# Designing a minibinder for a Streptomyces DUF4188 protein

The target is a DUF4188 domain-containing protein from Streptomyces.

Target sequence: MARIEQGRVNVDTGHGFVLFLVGMRINYLWKVHKWWPAFTAMPKLLVELGEDPELGLLGSRMSRRGRTITVVQYWRSAEHIEDFSKSREHRHRSYWKWFNRAVGSDGDVGIWHELYHVRPGSYEARYINMPEFGLGAAFGAEPGRRAEPE

Starting binder: NEEAREILVMIIVEMMKGMSPEERKKFFRALIKFLKKSDDPDEKDLLKKILKTLAYYMNKNGVFGFDVDEFLEALQ

Here is the predicted structure of the unmutated complex.
Amino acid sequence: MARIEQGRVNVDTGHGFVLFLVGMRINYLWKVHKWWPAFTAMPKLLVELGEDPELGLLGSRMSRRGRTITVVQYWRSAEHIEDFSKSREHRHRSYWKWFNRAVGSDGDVGIWHELYHVRPGSYEARYINMPEFGLGAAFGAEPGRRAEPE
Amino acid sequence: NEEAREILVMIIVEMMKGMSPEERKKFFRALIKFLKKSDDPDEKDLLKKILKTLAYYMNKNGVFGFDVDEFLEALQ
């Protein structure tokens, strides 16, 4: 289990950011060839993004409910997302365009995303007796950086 | 890389736990078929890891053989 930080912790990001939610639903698990390309690509891209903070991903977490997989992503800006998509050279395209091609139109795999621009101060994040989590973990991802307590 | 592979395996295992016995059998067979068609060594290795983990969770002496390691070795 992760270490619990006792007491109340508030987050001050200092600037705006982007909350980017990306997900897929595997409607038929036995149709492996339909969902395998999308399924395997996302965690690899997230690891690559996490290894280079200059690319703009501040933090992410994956969650699953049933056959739906959701990746919650905190980005420095929407421009960083777009630049990453444009900078991929071999067979890569934007996340969304690639997903659309991979899943097709037959209903075997669902995909979705939601992107929110968050202005400075237009959020509230408080943690009580939690490990580093969510927005707090994203803004404390660099060495020596942590969510600031109140 | 290995962290990404572990995430993928865990997701598959958790989805399998929600399946009926018939769905699990169908899913297991589909993974084997996909493994046999794969030409990518990394993909084959990941699929073998998934199949091994699923077989252990199913804890079966049934249609899919009884020695998981021997079974997966035969699929090479």
């Amino acid at each position: 289990m992760a270490r619990i930080e006792q007491g109340r912790v508030n987050v001050d990001t200092g600037h705006g950011f982007v909350l980017f939610l990306v997900g897929m639903r595997i409607n038929y698990l036995w149709k492996v060839h339909k969902w395998w390309p999308a399924f395997t690509a996302m965690p690899k891209l997230l690891v690559e993004l996490g290894e280079d903070p200059e690319l703009g991903l501040l933090g992410s977490r994956m969650s699953r409910r049933g056959r739906t997989i959701t990746v919650v992503q905190y980005w420095r800006s929407a421009e960083h997302i777009e630049d990453f998509s444009k900078s991929r050279e071999h067979r890569h395209r934007s996340y969304w365009k690639w997903f659309n091609r991979a899943v097709g139109s037959d209903g075997d795999v669902g995909i979705w995303h939601e992107l929110y621009h968050v202005r400075p101060g237009s959020y509230e994040a408080r943690y009580i007796n939690m490990p580093e989590f969510g927005l707090g973990a994203a803004f404390g991802a660099e060495p020596g950086r942590r969510a600031e307590p109140e | 890389n290995e962290e990404a592979r572990e995430i993928l395996v865990m997701i598959i295992v958790e989805m399998m736990k929600g399946m009926s016995p018939e769905e699990r059998k169908k899913f297991f067979r589909a993974l084997i078929k996909f493994l046999k068609k794969s030409d990518d060594p990394d993909e084959k290795d990941l699929l073998k890891k998934i199949l091994k983990t699923l077989a252990y969770y199913m804890n079966k002496n049934g249609v899919f053989g009884f020695d998981v390691d021997e079974f997966l070795e035969a699929l090479q």

All structures here, and all judgments of whether a mutation strengthens, weakens or preserves binding, come from computation rather than measurement.

## The Trp36 region and the Phe39 patch

Step 1 changes binder Lys26 to Val and Phe34 to Leu, both in helix 2, and predicted affinity falls sharply. Val26 still meets target Trp30. Phe34 lies against target Val32, His33 and Trp36, whereas leucine misses His33, suggesting that a broad ring covers this surface better. The starting design remains the baseline.

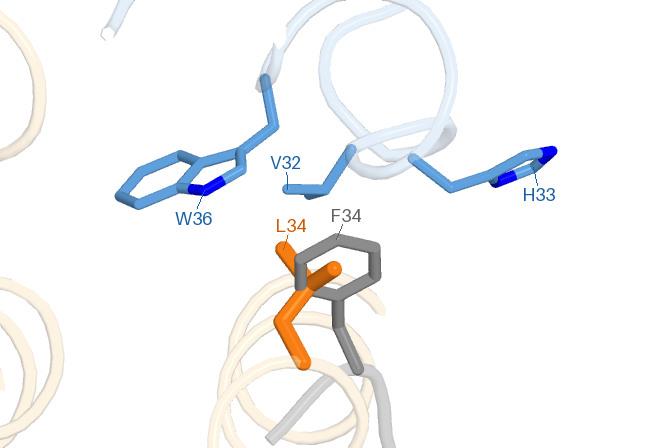
Phe34 to Leu beside target Val32, His33 and Trp36, with the old side chain gray, the new one orange and target residues blue. In every panel, a dashed line is a polar contact in that particular model; the discussion ignores those that don't recur across predictions.

In step 2, binder Leu8 to Lys in helix 1 and Leu46 to Asn in helix 3 are predicted to weaken binding. Lysine keeps leucine's contacts with target Phe39, Thr40 and Pro43, but brings charge to a largely nonpolar patch. The polar Asn46 loses steady contact with target Trp36. Either could be costly, and neither is kept.

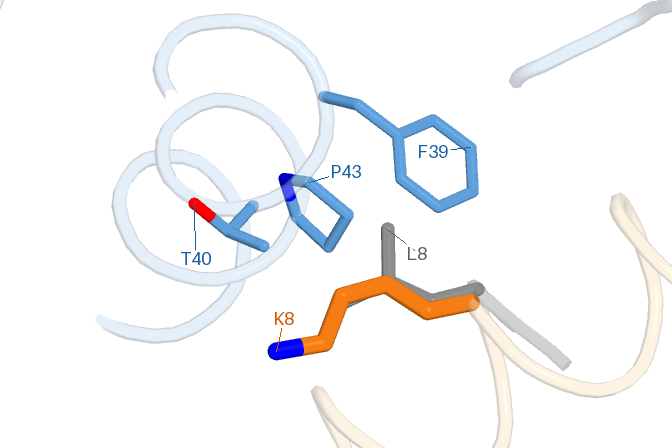
Leu8 to Lys near target Phe39, Thr40 and Pro43.

Step 3 combines binder Leu8 to Gly with Ile11 to Met, and the variant is predicted to bind more tightly. Glycine only grazes target Phe39. Met11 gives up isoleucine's contact with Phe39, keeps target Ile69 and reaches target Met62, Ser63 and Arg64. Its long, flexible chain may suit these strands, though the mutations' effects cannot be separated. This becomes the baseline.

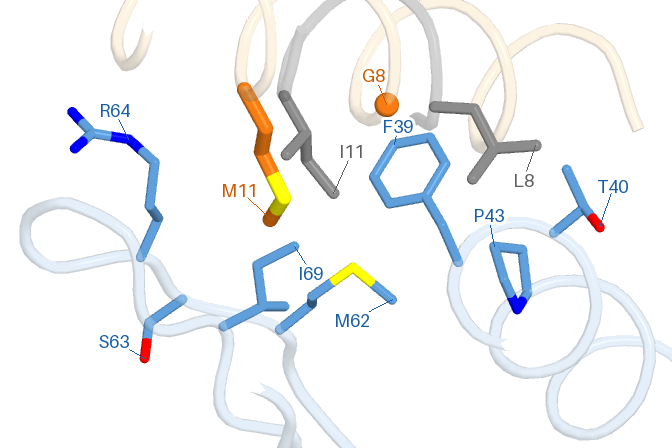
Ile11 to Met and Leu8 to Gly, with target Phe39, Pro43, Met62, Arg64 and Ile69.

Binder Ile12 to Thr and Leu31 to Ile, in step 4, are predicted to be severely damaging, although the model cannot place this variant reliably. In the baseline, Ile12 rests on target Trp35 and Phe39, and Leu31 on target Val32. A hydroxyl beside those aromatic rings could be unfavorable, but the new contacts are unknown.

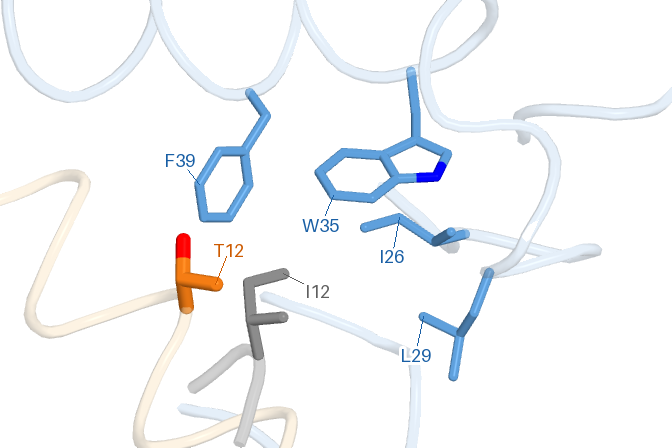
Ile12 to Thr near target Ile26, Leu29, Trp35 and Phe39.

## Around the target's Leu29, Trp30 and Arg67

Step 5 changes binder Asn1 to Ile and Met19 to Tyr, and predicted affinity drops steeply. Either residue at position 1 merely brushes target Val47. In the loop after helix 1, Tyr19 keeps methionine's contact with target Leu29 but trades Trp30 for Arg67. A rigid ring may fit this loop poorly. The step 3 baseline stands.

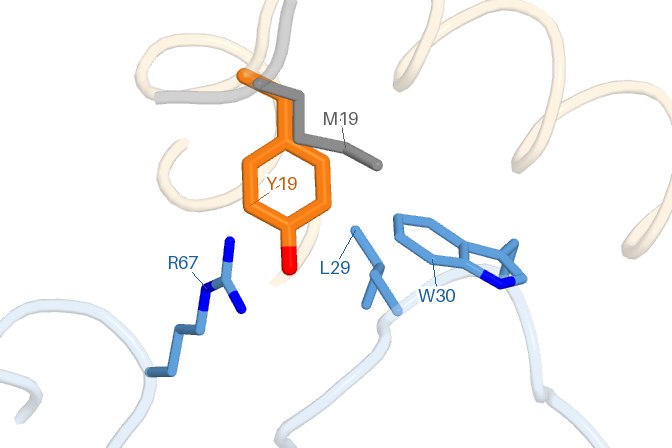
Met19 to Tyr among target Leu29, Trp30 and Arg67.

With binder Ile12 to Val and Ile50 to Thr, step 6 is predicted to bind more weakly. The shorter Val12 retains target Phe39 but loses Trp35, while Thr50 still touches target Trp36 with a more polar side chain. Binder Met15 also loses target Leu29, Arg67 and Ile69, so the disturbance seems to spread along helix 1.

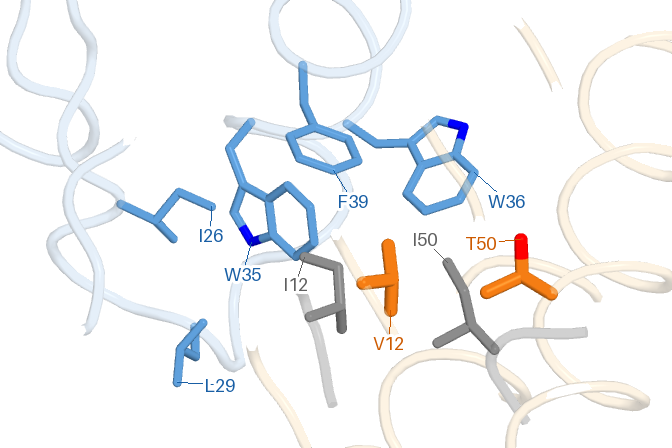
Ile12 to Val and Ile50 to Thr, with target Trp35, Trp36 and Phe39.

Step 7 introduces binder Glu23 to Arg and Lys26 to Arg, which are predicted to destabilize the complex greatly. Both original residues lie against target Trp30. Arg26 stays there, but Arg23 loses that contact and sits near target Arg67, where the like charges probably repel.

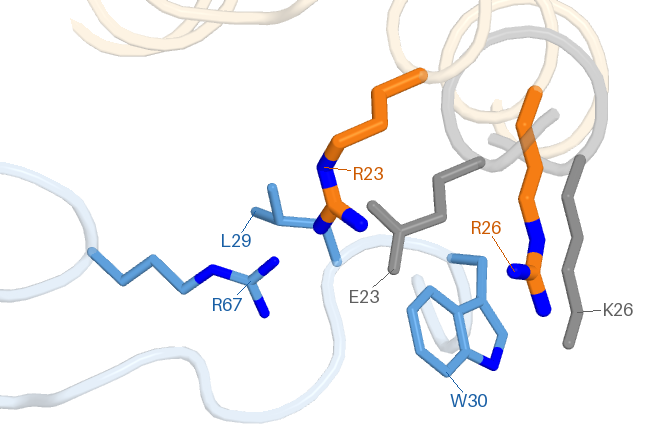
Glu23 to Arg and Lys26 to Arg near target Leu29, Trp30 and Arg67.

## The target helix from Val32 to Pro43

In step 8, binder Phe34 to Gln and Leu46 to Ala lower predicted affinity. Gln34 keeps target Val32 and Trp36 but loses His33, as leucine did. Ala46 appears too short to stay on Trp36. Both mutations remove hydrophobic surface around that tryptophan, and both are discarded.

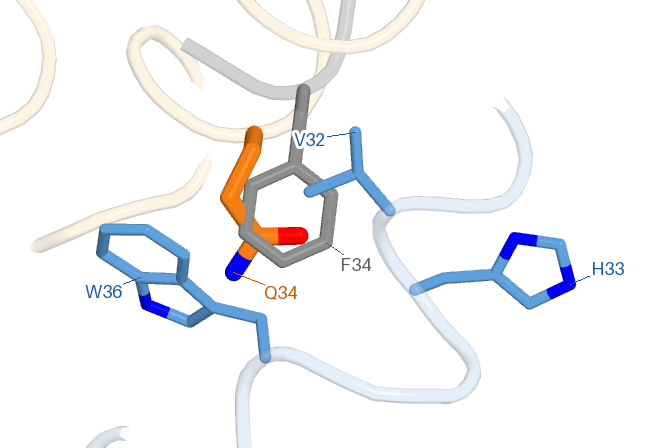
Phe34 to Gln beside target Val32, His33 and Trp36.

Step 9 changes binder Gly8 to Gln and Met16 to Val, and predicted affinity rises. Where glycine offered almost nothing, glutamine contacts target Phe39 and Pro43 and hydrogen-bonds to the Phe39 backbone. Position 16 only skims target Leu29, before and after. The neutral amide is therefore the likelier contributor, though it is not tested alone. Both mutations enter the baseline.

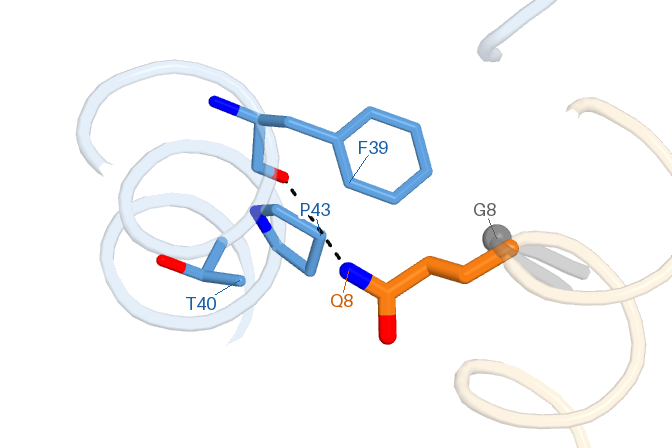
Gly8 to Gln beside target Phe39, Thr40 and Pro43.

Binder Glu23 to Ile and Phe27 to Gln make up step 10, which is predicted to bind far more weakly. Ile23 loses target Trp30. Phe27 nestles among target Leu29, Trp30, Val32 and Trp35, whereas glutamine packs only against Leu29 and hydrogen-bonds to the Leu29 and Trp30 backbone. Those bonds may be poor compensation for a buried ring. The bond from binder Gln8 also disappears.

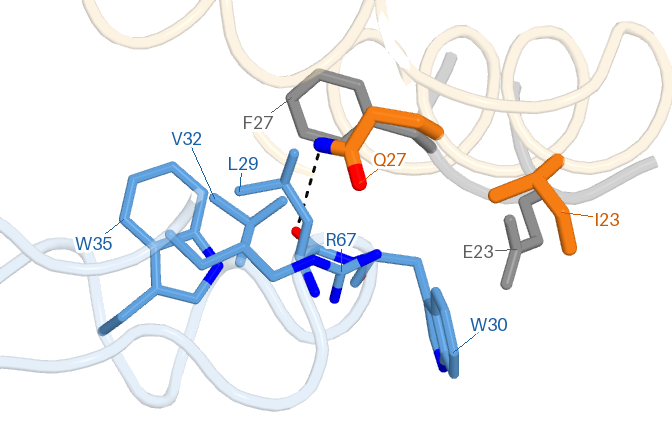
Phe27 to Gln and Glu23 to Ile, with target Leu29, Trp30, Val32 and Trp35.

Step 11 pairs binder Glu23 to Leu with Leu46 to Trp, and predicted affinity falls a long way. The new residues keep their respective target partners, Trp30 and Trp36, so these contacts alone do not explain the result. Elsewhere, binder Ile12 loses target Trp35, and binder Met15 loses target Arg67 and Ile69. The bulky Trp46 may shift how the binder sits.

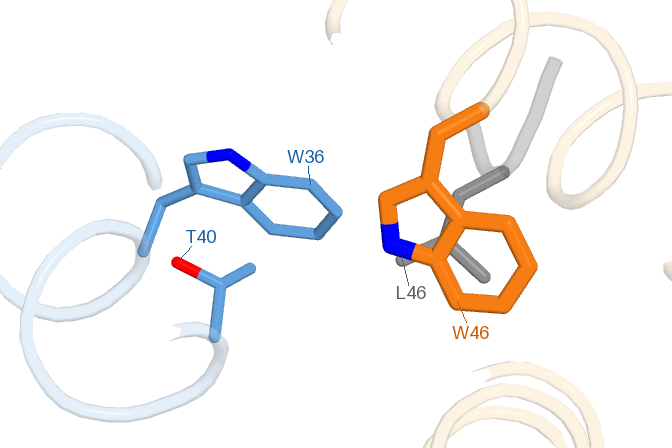
Leu46 to Trp near target Trp36 and Thr40.

## The binder's loop and helix 3

In step 12, binder Met19 to Phe and Leu46 to Pro are predicted to be highly damaging. Phe19 holds target Leu29 but loses Trp30. Pro46 has no lasting target contact, and binder Glu43 loses its hydrogen bond to target Trp36. Proline lacks the backbone NH that a helix relies on, so helix 3 may be distorted.

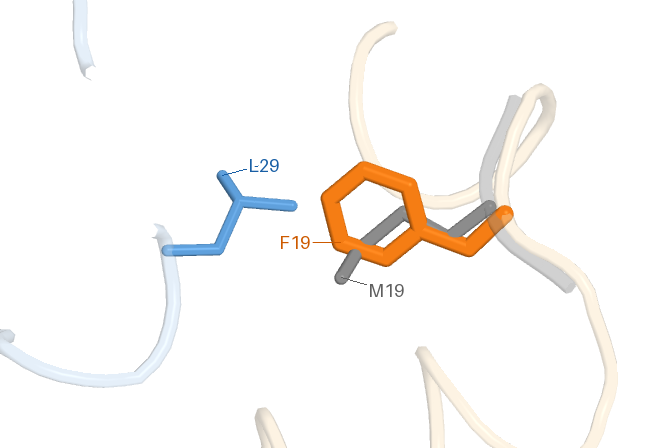
Met19 to Phe beside target Leu29, with the old binder laid onto the new pose.

Step 13 changes binder Glu14 to Gln and Met19 to Val, and the pair is predicted to be tolerated, leaving affinity about level. Gln14 still lies against target Arg64, suggesting that a negative charge is dispensable here. Val19 loses target Trp30 and only grazes Leu29 and Arg67, so extensive contact from this position seems unnecessary. The step 9 baseline stays.

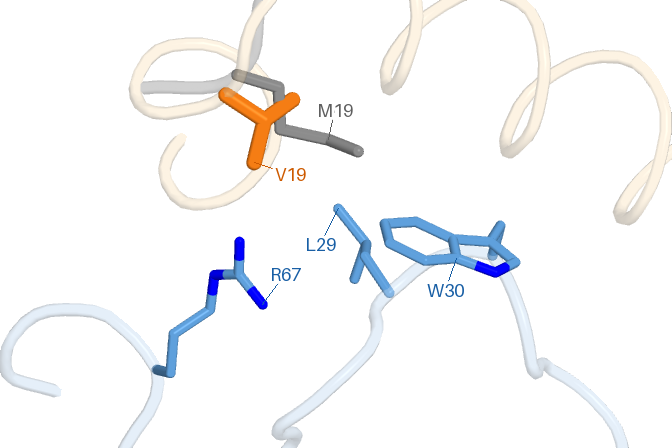
Met19 to Val near target Leu29, Trp30 and Arg67.

Binder Lys26 to Phe and Leu47 to Ile, in step 14, are predicted to destabilize the complex. Position 26 still touches target Trp30, and position 47 target Trp36, so the cause is unclear. Binder Gln8 loses its hydrogen bond and binder Met15 loses target Leu29 and Arg67, hinting at a shifted fit.

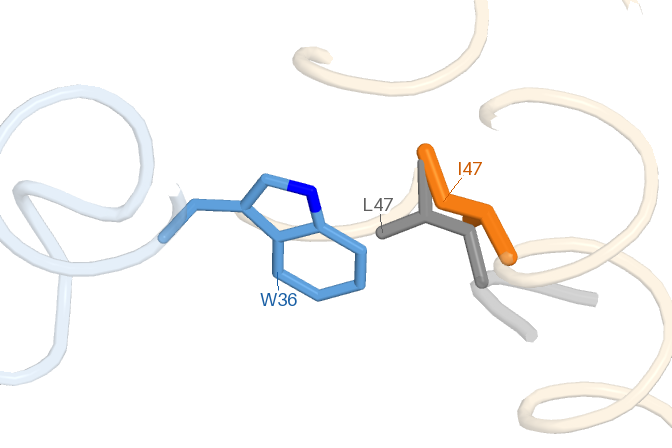
Leu47 to Ile beside target Trp36.

## The Trp35 patch and its neighbors

Step 15 changes binder Ile12 to Trp and Val16 to Glu, and predicted binding is much weaker, with the binder's placement uncertain. Tryptophan may be too large for isoleucine's space against target Trp35 and Phe39, and glutamate would put charge near the nonpolar target Leu29. Without a dependable structure, both ideas are tentative.

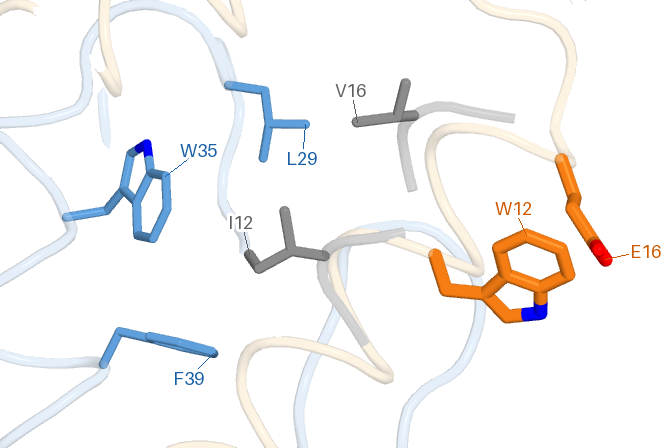
Ile12 to Trp and Val16 to Glu near target Leu29, Trp35 and Phe39, with the variant laid onto the earlier design's pose.

In step 16, binder Ile12 to Val and Leu46 to Gln reduce predicted affinity. Valine again keeps target Phe39 and loses Trp35, supporting the idea that isoleucine's extra carbon matters. Gln46 still reaches target Trp36, but presents a polar amide in place of hydrocarbon. Neither is carried forward.

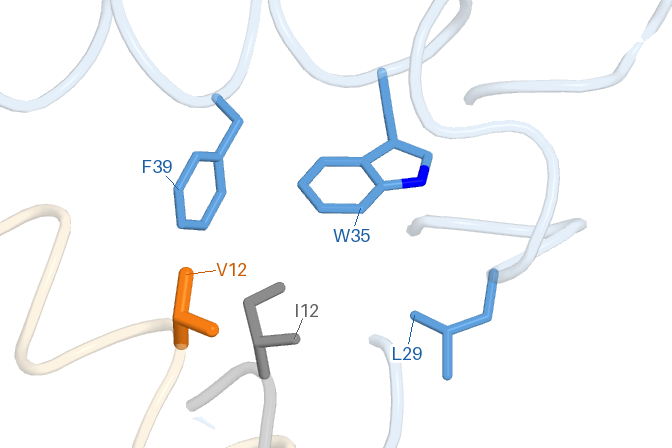
Ile12 to Val near target Leu29, Trp35 and Phe39.

Step 17 combines binder Met19 to Leu with Glu43 to Asp, and is predicted to be advantageous. Leu19 keeps target Leu29 while releasing Trp30. Asp43 preserves glutamate's packing and hydrogen bond with target Trp36. No new contact explains the gain, though less flexible side chains may pay a smaller entropic price on binding. Both are kept.

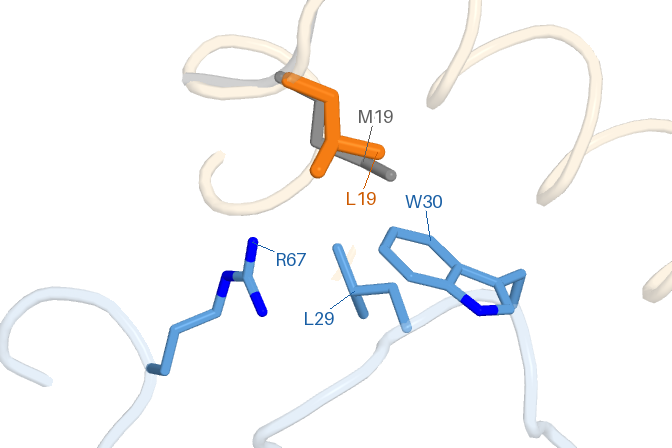
Met19 to Leu near target Leu29, Trp30 and Arg67.

## What the target asks of a binder

The step 17 design is the best overall, and is predicted to bind far more tightly than the start, with a confidently modelled interface. It carries Gln8, Met11, Val16, Leu19 and Asp43.

Final binder: NEEAREIQVMMIVEMVKGLSPEERKKFFRALIKFLKKSDDPDDKDLLKKILKTLAYYMNKNGVFGFDVDEFLEALQ

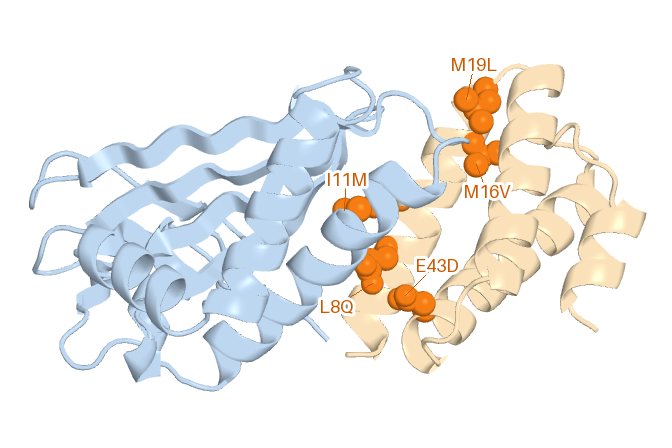
The final complex, with the target pale blue, the binder pale orange and side chains that differ from the start as orange spheres.

Because mutations come in pairs, preferences at single positions are inferences. In binder helix 1, the predictions favor a neutral amide at 8 for the target's Phe39 backbone, methionines at 11 and 15 reaching target Arg64 and Ile69, and isoleucine at 12 against target Trp35 and Phe39. Loop position 19 suits an aliphatic residue near target Leu29.

In helix 2, they favor keeping binder Glu23 and Lys26 beside target Trp30, with Phe27, Leu31 and Phe34 around target Val32. In helix 3, binder Leu46, Leu47 and Ile50 cover target Trp36, while an acidic residue at 43 hydrogen-bonds to it.

The predictions argue against resizing binder Ile12 or Leu46, making either polar, replacing the rings at 27 and 34, placing an aromatic at 19, or bringing positive charge close to target Arg67.